Side-chain swaps in a minibinder against a TusA family sulfurtransferase

The target is a bacterial sulfurtransferase of the TusA family.

Target sequence: MTADIAKSTVHWDAGEMGCGELLIELKFRLQELNPGSVMELITLDPGAKQDMPAWCRLTGHKLLFADHPKYKIENRQRRNQ

Starting binder: NKKLFNKKDIKKFVKMVKRYKKDFYKVLKKRAKDNKEAQELLEKFIKKFDKFDFDDDDDDDEEMEEIFQLFQQLMDLL

Backbone model:
């Protein structure tokens, strides 16, 4: 509840970071944000186009926008009581 | 606390790990560096994944699900 009030929008330009590192780092960067926060990601790695939708579903985040090289991912609640 | 994930997405997870294995292992090892419990879970994940047979389709939905559950447990520790 209280965490939802402090939502933010962050930007990350991952450049040419390979998708293996990118997907893991994305999970952790989103995990550190308050629920409801949005990551606006730019990534040049072509693997993101293929894998981002499933990755977001598997990690519990919502893919709001996907038009490679740009993505917007919302951090949904991950755990809690 | 169990989440239900569809089988197609779990299979995509396993394929992503296969496709990006070196980077996944490297980043996860770095993230687990100061966390002994996470290091032990990561070792179990790596051993389980490296023995997984991808030659066919799948066959073993339970094994893929177990691999994904190890990943989820690892993420919960990190």
């Amino acid at each position: 509840m209280t965490a939802d009030i402090a939502k933010s929008t962050v930007h990350w330009d991952a450049g040419e970071m390979g998708c293996g590192e990118l997907l893991i780092e994305l999970k952790f960067r989103l995990q550190e944000l308050n629920p409801g926060s949005v990551m606006e990601l730019i990534t040049l790695d072509p693997g993101a186009k293929q894998d981002m939708p499933a990755w977001c579903r598997l990690t519990g985040h919502k893919l709001l926008f996907a038009d490679h090289p740009k993505y917007k991912i919302e951090n949904r609640q991950r755990r809690n009581q | 606390n169990k989440k239900l994930f569809n089988k197609k997405d779990i299979k995509k997870f396993v394929k992503m790990v296969k496709r990006y294995k070196k980077d996944f292992y490297k980043v996860l090892k770095k993230r687990a560096k100061d966390n002994k419990e996470a290091q032990e879970l990561l070792e179990k994940f790596i051993k389980k994944f490296d023995k997984f047979d991808f030659d066919d389709d799948d066959d073993d939905d339970e094994e893929m699900e177990e691999i994904f559950q190890l990943f989820q447990q690892l993420m919960d520790l990190l």

All structures and binding outcomes here come from predictions, not measurements.

The first step makes the swaps K3Q, F24S and L78M in the starting binder, our reference until something outscores it. The binder's K3, in a loop, grazes target R78. Its F24, in helix 1, lies against target G20, I24 and W55, and its terminal L78 rests on target F28. Computed binding goes down. The methionine keeps the leucine's contact and the glutamine has no lasting one, while the serine only skims the surface. Taking a large ring off a hydrophobic patch is the likeliest cost.

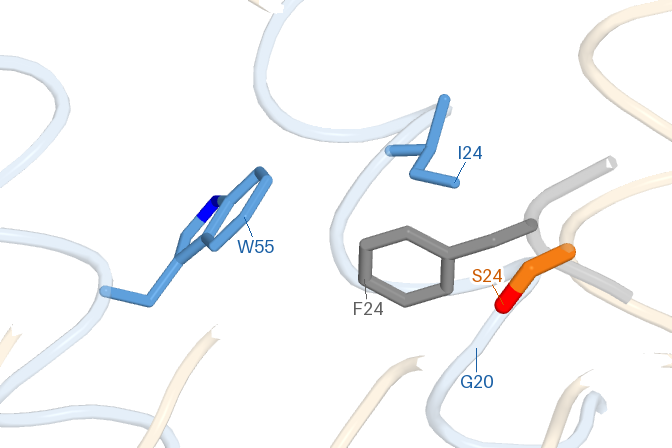
F24S beside target G20, I24 and W55, with the old side chain in gray, the new one in orange and target residues in blue. Here and below, any dashes link polar atoms that lie close in one sampled model; the discussion ignores those that don't recur across predictions.

Next come K7A, at a helix 1 position with no lasting target contact, and M75L, where the helix 3 methionine leans on target K27 and F28. The design scores level with the reference, so neither swap is kept. Leucine reaches the same two residues, suggesting that another hydrophobic side chain can stand in here.

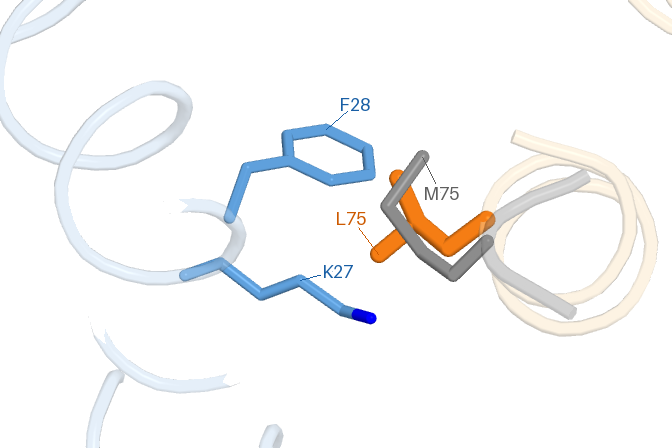
M75L with target K27 and F28.

F5L, F24I and F71I replace three binder phenylalanines. F5, in a loop, touches target L58, while F24 and helix 3's F71 share target I24 and W55, with F24 also on G20. This version scores far below the reference. Leucine holds on to target L58, but binder position 24 loses W55, position 71 disengages, and the binder's F68 leaves L58. The smaller, branched side chains probably cannot fill the space the rings occupy.

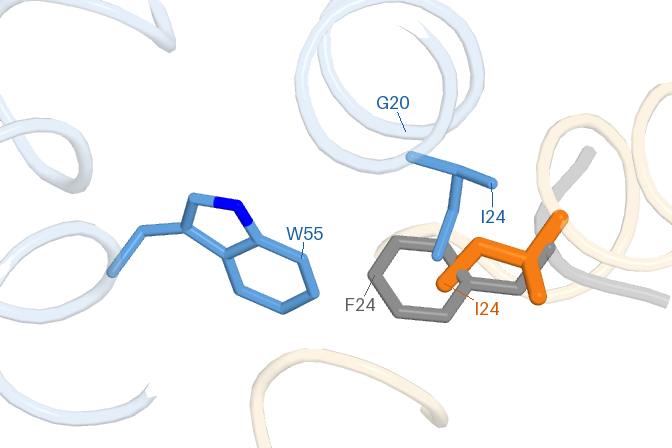
F24I with target G20, I24 and W55.

D9S and Y20F both fall in helix 1. The binder's D9 forms a salt bridge with target R57 and touches L58. Its Y20 covers target C19, G20, L23 and D51, hydrogen bonding to that aspartate. The result is expected to be a weaker binder. Serine gives up the salt bridge, and phenylalanine, lacking a hydroxyl, keeps everything but target D51. Either lost polar link could be responsible.

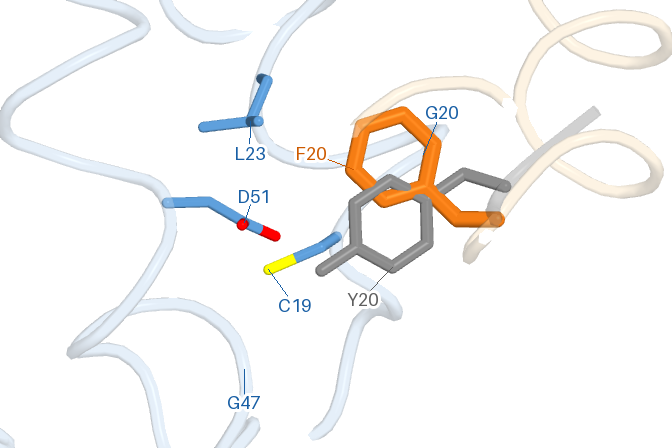
Y20F among target C19, G20, L23 and D51.

The following step pairs R31I with F68M. The binder's R31, in helix 1, bridges to target E25 and lies on F28, and its F68, in helix 3, touches target L58. Computed binding goes down. Both replacements preserve the nonpolar contacts, so the missing salt bridge is the natural suspect.

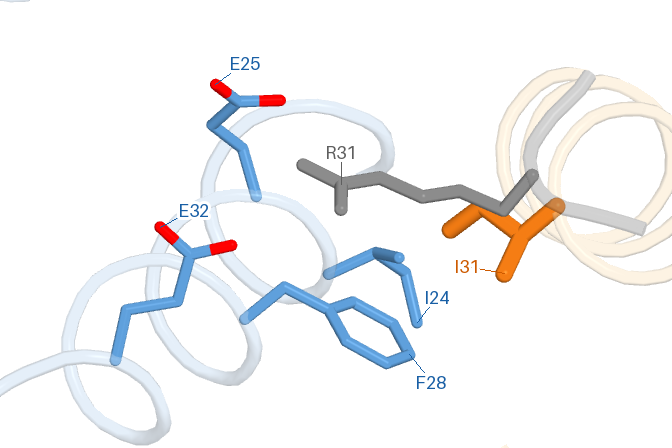
R31I near target I24, E25, F28 and E32.

Y20R, F68L and M75E change the binder's contacts with three target areas: the patch around C19 and D51, then L58, then K27 and F28. Computed binding goes down sharply. The prediction cannot place this binder reliably, leaving no new contacts to interpret. Putting charges at two largely nonpolar contact sites is a plausible cause.

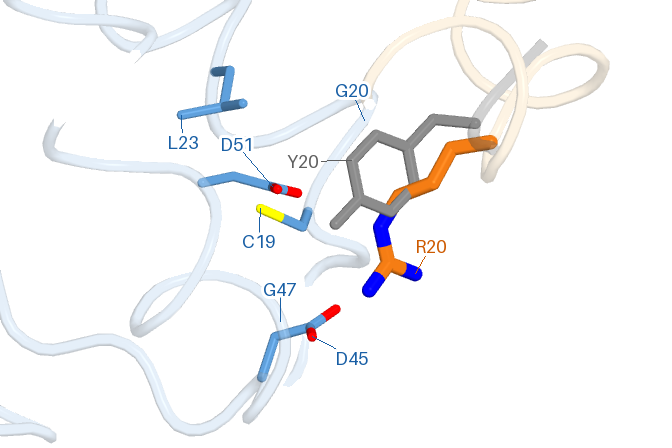
Y20R with target C19, G20, L23, D45 and D51.

R31Q and F71Y alter the arginine on target E25 and F28 and the phenylalanine on target I24 and W55. The pair scores below the reference. Glutamine stays on target F28 but has no charge to offer E25, and tyrosine only brushes W55. As with R31I, the lost salt bridge may explain the drop, though this step does not separate the swaps.

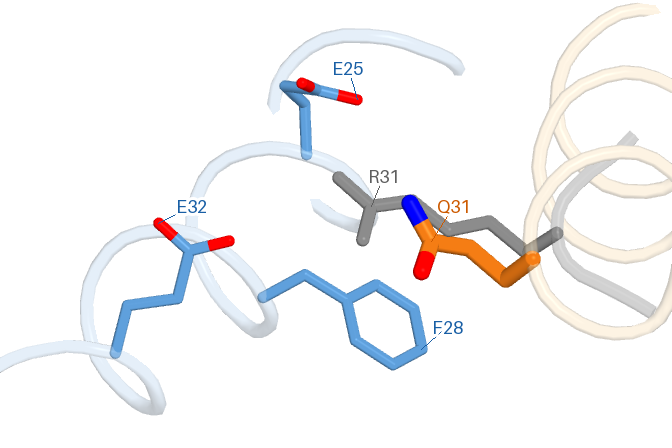
R31Q beside target E25, F28 and E32.

Y20Q replaces the tyrosine bonded to target D51, and V27N a helix 1 valine touching target E21 and I24. A weaker binder is expected. Glutamine retains only target C19 and G20, and asparagine only E21. Both polar replacements seem to cover less of the target's hydrophobic surface.

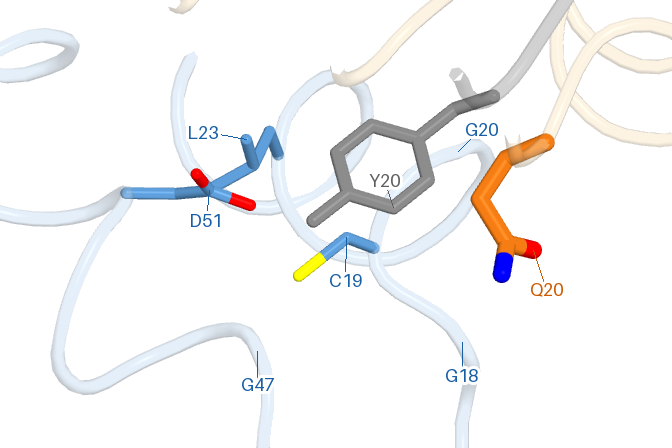
Y20Q among target C19, G20, L23 and D51.

In helix 1, L28H changes a leucine resting on target I24, and R31K the arginine paired with target E25. Computed binding goes down. Yet lysine keeps both the salt bridge and target F28, and histidine touches target I24 and F28, so the local contacts do not explain it. The cost may be indirect, since the binder's F24 loses target G20 and W55 and its F71 loses target I24.

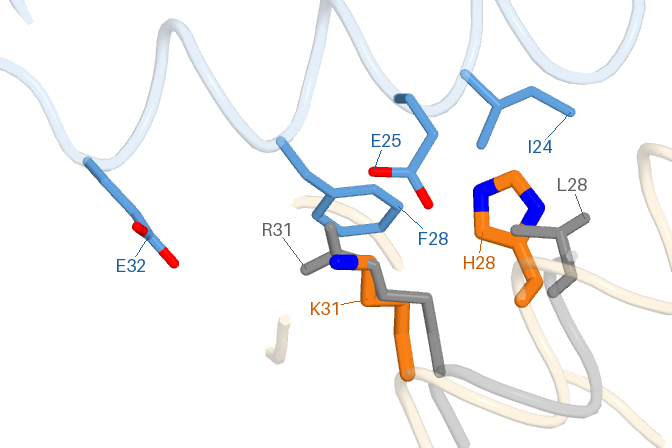
R31K and L28H with target I24, E25, F28 and E32.

D9R and I10L are neighbors in helix 1, where the aspartate pairs with target R57 and the isoleucine grazes target L58. This design scores below the reference. The new arginine sits near the equally positive R57, the leucine makes no lasting contact, and the binder's F5 and F13 lose some packing. Turning attraction into repulsion is the likely problem.

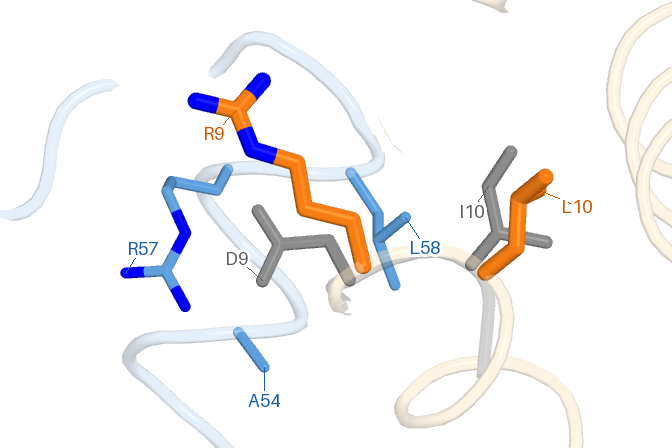
D9R and I10L near target A54, R57 and L58.

F13L and R19Y also lie in helix 1. The binder's F13 spans target W55 and L58, and its R19 forms a salt bridge with target D51. The variant is expected to bind more weakly. Leucine reaches only L58, and tyrosine finds no stable partner. The binder's K12 picks up a bridge to D51, apparently too little to compensate.

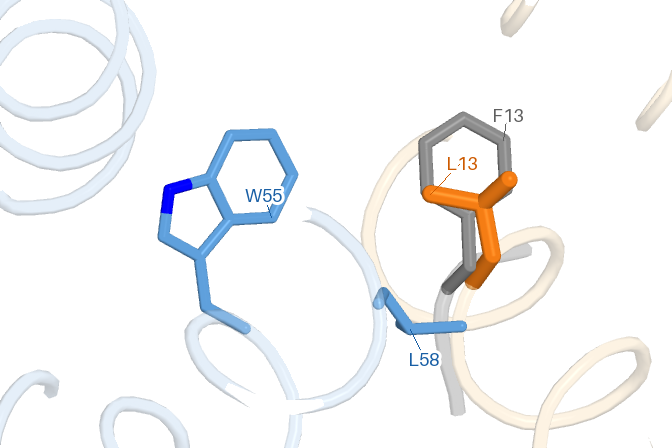
F13L with target W55 and L58.

K3H and V27T change the loop lysine that grazes target R78 and the valine on target E21 and I24. Computed binding goes up, and this design becomes the reference, carrying both swaps forward. Histidine has no lasting contact, whereas threonine keeps the valine's partners and adds target E25. Threonine may suit this spot because it has valine's branched shape, which asparagine lacks, plus a hydroxyl for the acidic surroundings. Neither swap is tested alone, however.

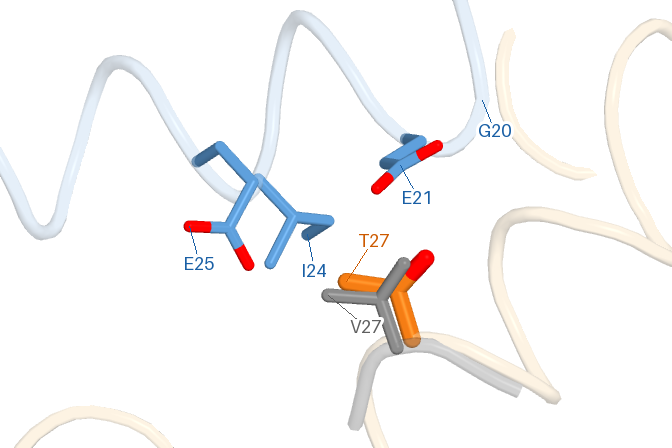
V27T among target G20, E21, I24 and E25.

On that background come K18R, at a helix 1 position without a regular target partner, and F24V, whose ring now rests on target I24 and W55. The design scores below the new reference. Arginine remains unengaged, and valine touches target G20 and I24 but falls short of W55. This fits a need for bulk at binder position 24.

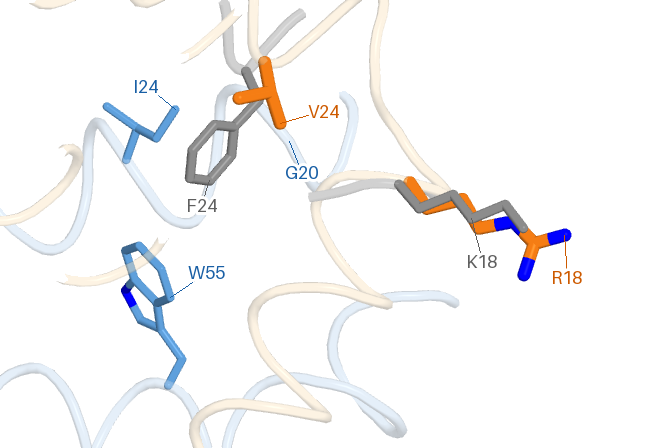
F24V and K18R, shown with target G20, I24 and W55.

V14L, Y20D and M75L follow. The binder's V14, in helix 1, has no stable contact. Its Y20 touches target C19 and G20 and bonds to D51, and its M75 lies on target K27 and F28. A much weaker binder is expected. Both leucines behave like their predecessors, but the aspartate keeps only target C19 and sits near the negative D45. Since M75L was tolerated earlier, the lost ring and charge repulsion at position 20 are the probable causes.

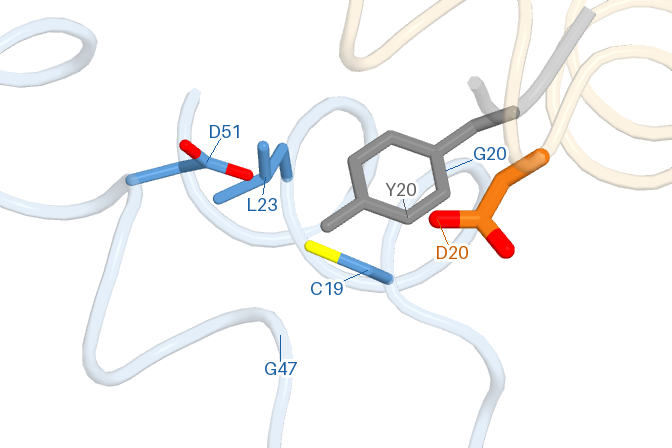
Y20D near target C19, G20, L23 and D51.

Y20F, F24I and M75D alter the binder's hydrogen bond donor to target D51, its ring on target I24 and W55, and its methionine on target K27 and F28. The combination scores far below the reference. The hydrogen bond disappears, the isoleucine misses W55, and the aspartate leaves F28 while forming a salt bridge with K27. That new charge pair seems unable to offset the combined losses.

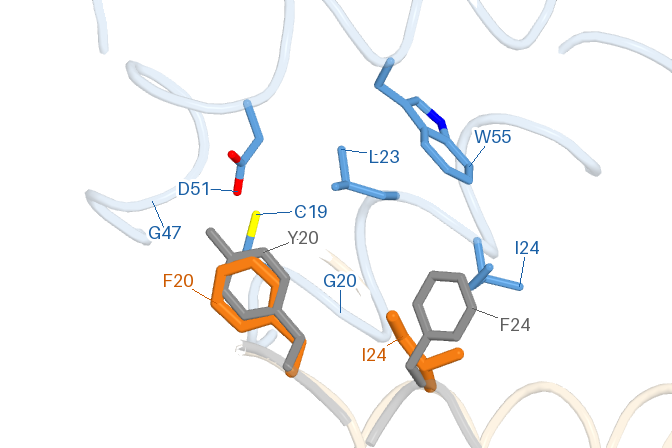
Y20F and F24I with target C19, G20, I24, D51 and W55.

K2S changes a loop lysine with no lasting contact, and D23T a helix 1 aspartate lying on target G20. Computed binding is essentially unchanged, and the reference stays. Serine is likewise unengaged and threonine still touches G20, so binder position 23 does not appear to need its charge.

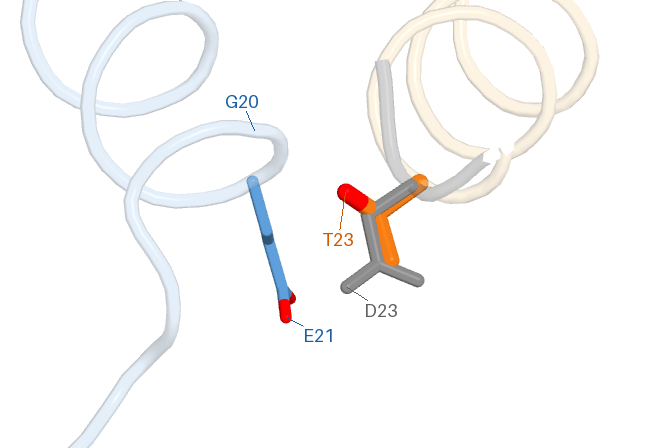
D23T beside target G20 and E21.

D9N and F71L replace the aspartate on target R57 and L58 and the ring on target I24 and W55. Computed binding goes down steeply. Neutral asparagine only brushes R57, leucine has no dependable contact, and the binder's F24 also loses W55. The broken salt bridge and the missing ring probably both contribute.

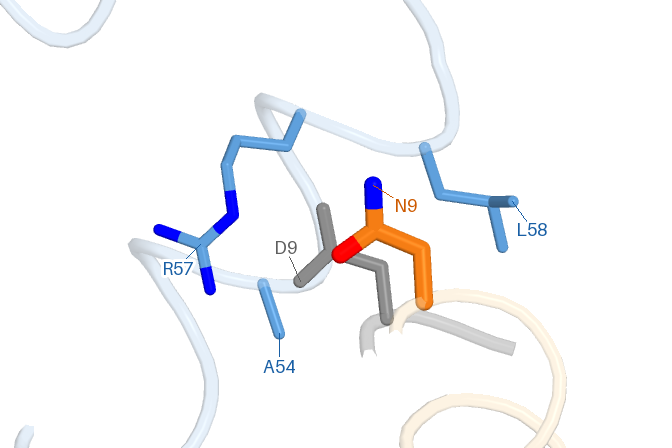
D9N with target A54, R57 and L58.

D23S, F49M and F71Y place a swap in each helix. The binder's D23 touches target G20, its F49 has no lasting contact, and its F71 lies on target I24 and W55. This design scores above the reference and replaces it. Serine skims target G20 and E21, methionine stays unengaged, and tyrosine just grazes W55. Elsewhere, the binder's M16 trades target A54 and W55 for C19 and L23, its F13 leaves W55, and its D9 gains A54. The swapped residues' own contacts do not explain the gain, which may reflect a resettled interface. It does suggest that R31Q was the liability when paired with F71Y.

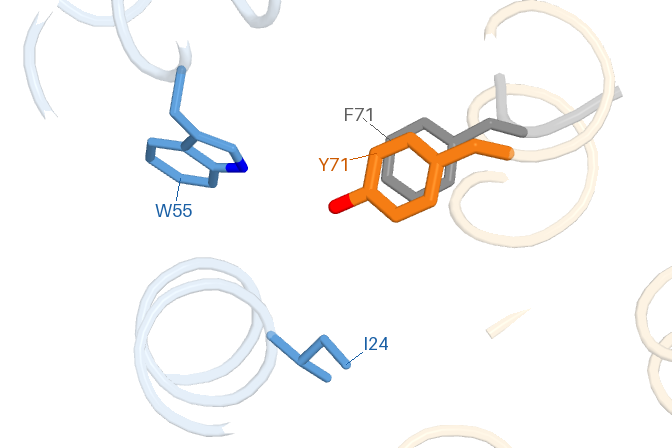
F71Y beside target I24 and W55.

That design is the best overall. It carries K3H, D23S, V27T, F49M and F71Y, scores far above the start, and has a confidently predicted interface.

Final binder: NKHLFNKKDIKKFVKMVKRYKKSFYKTLKKRAKDNKEAQELLEKFIKKMDKFDFDDDDDDDEEMEEIFQLYQQLMDLL

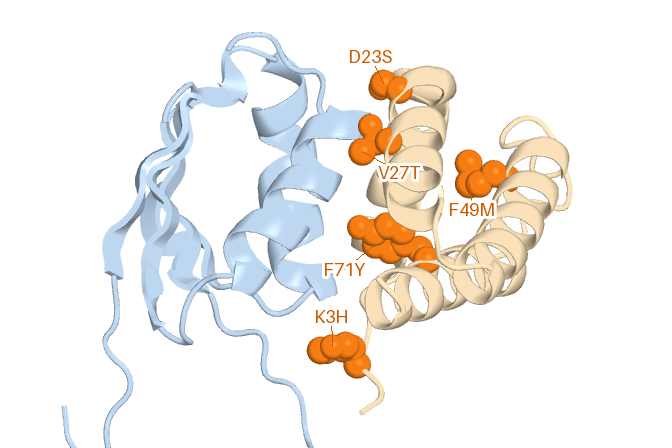
The whole final complex, with the target in pale blue, the binder in pale orange and side chains that differ from the start as orange spheres.

Against this target, the predictions favor a binder whose helix 1 carries most of the interface and matches the target's charges: D9 opposite target R57, R19 opposite target D51, and R31 opposite target E25. Between these, they favor tyrosine at binder position 20, with its ring over target C19 and G20 and its hydroxyl available to an aspartate (target D51 at first, D45 in the final design). Phenylalanine is preferred at binder position 24 and a small branched residue, such as threonine, at 27, both against target I24. The binder's F13, M16 and L28 supply further hydrophobic packing.

Helix 3 and the tail add nonpolar support, with F68 on target L58, methionine or leucine at 75 on target K27, and L78 on target F28. Binder position 71 appears to prefer an aromatic residue, even with little direct contact. Because every step combines swaps, these preferences are inferences. The predictions argue against shrinking the rings at binder positions 20, 24 and 71, neutralizing or reversing the salt bridges, and placing an acidic side chain at 20 or 75.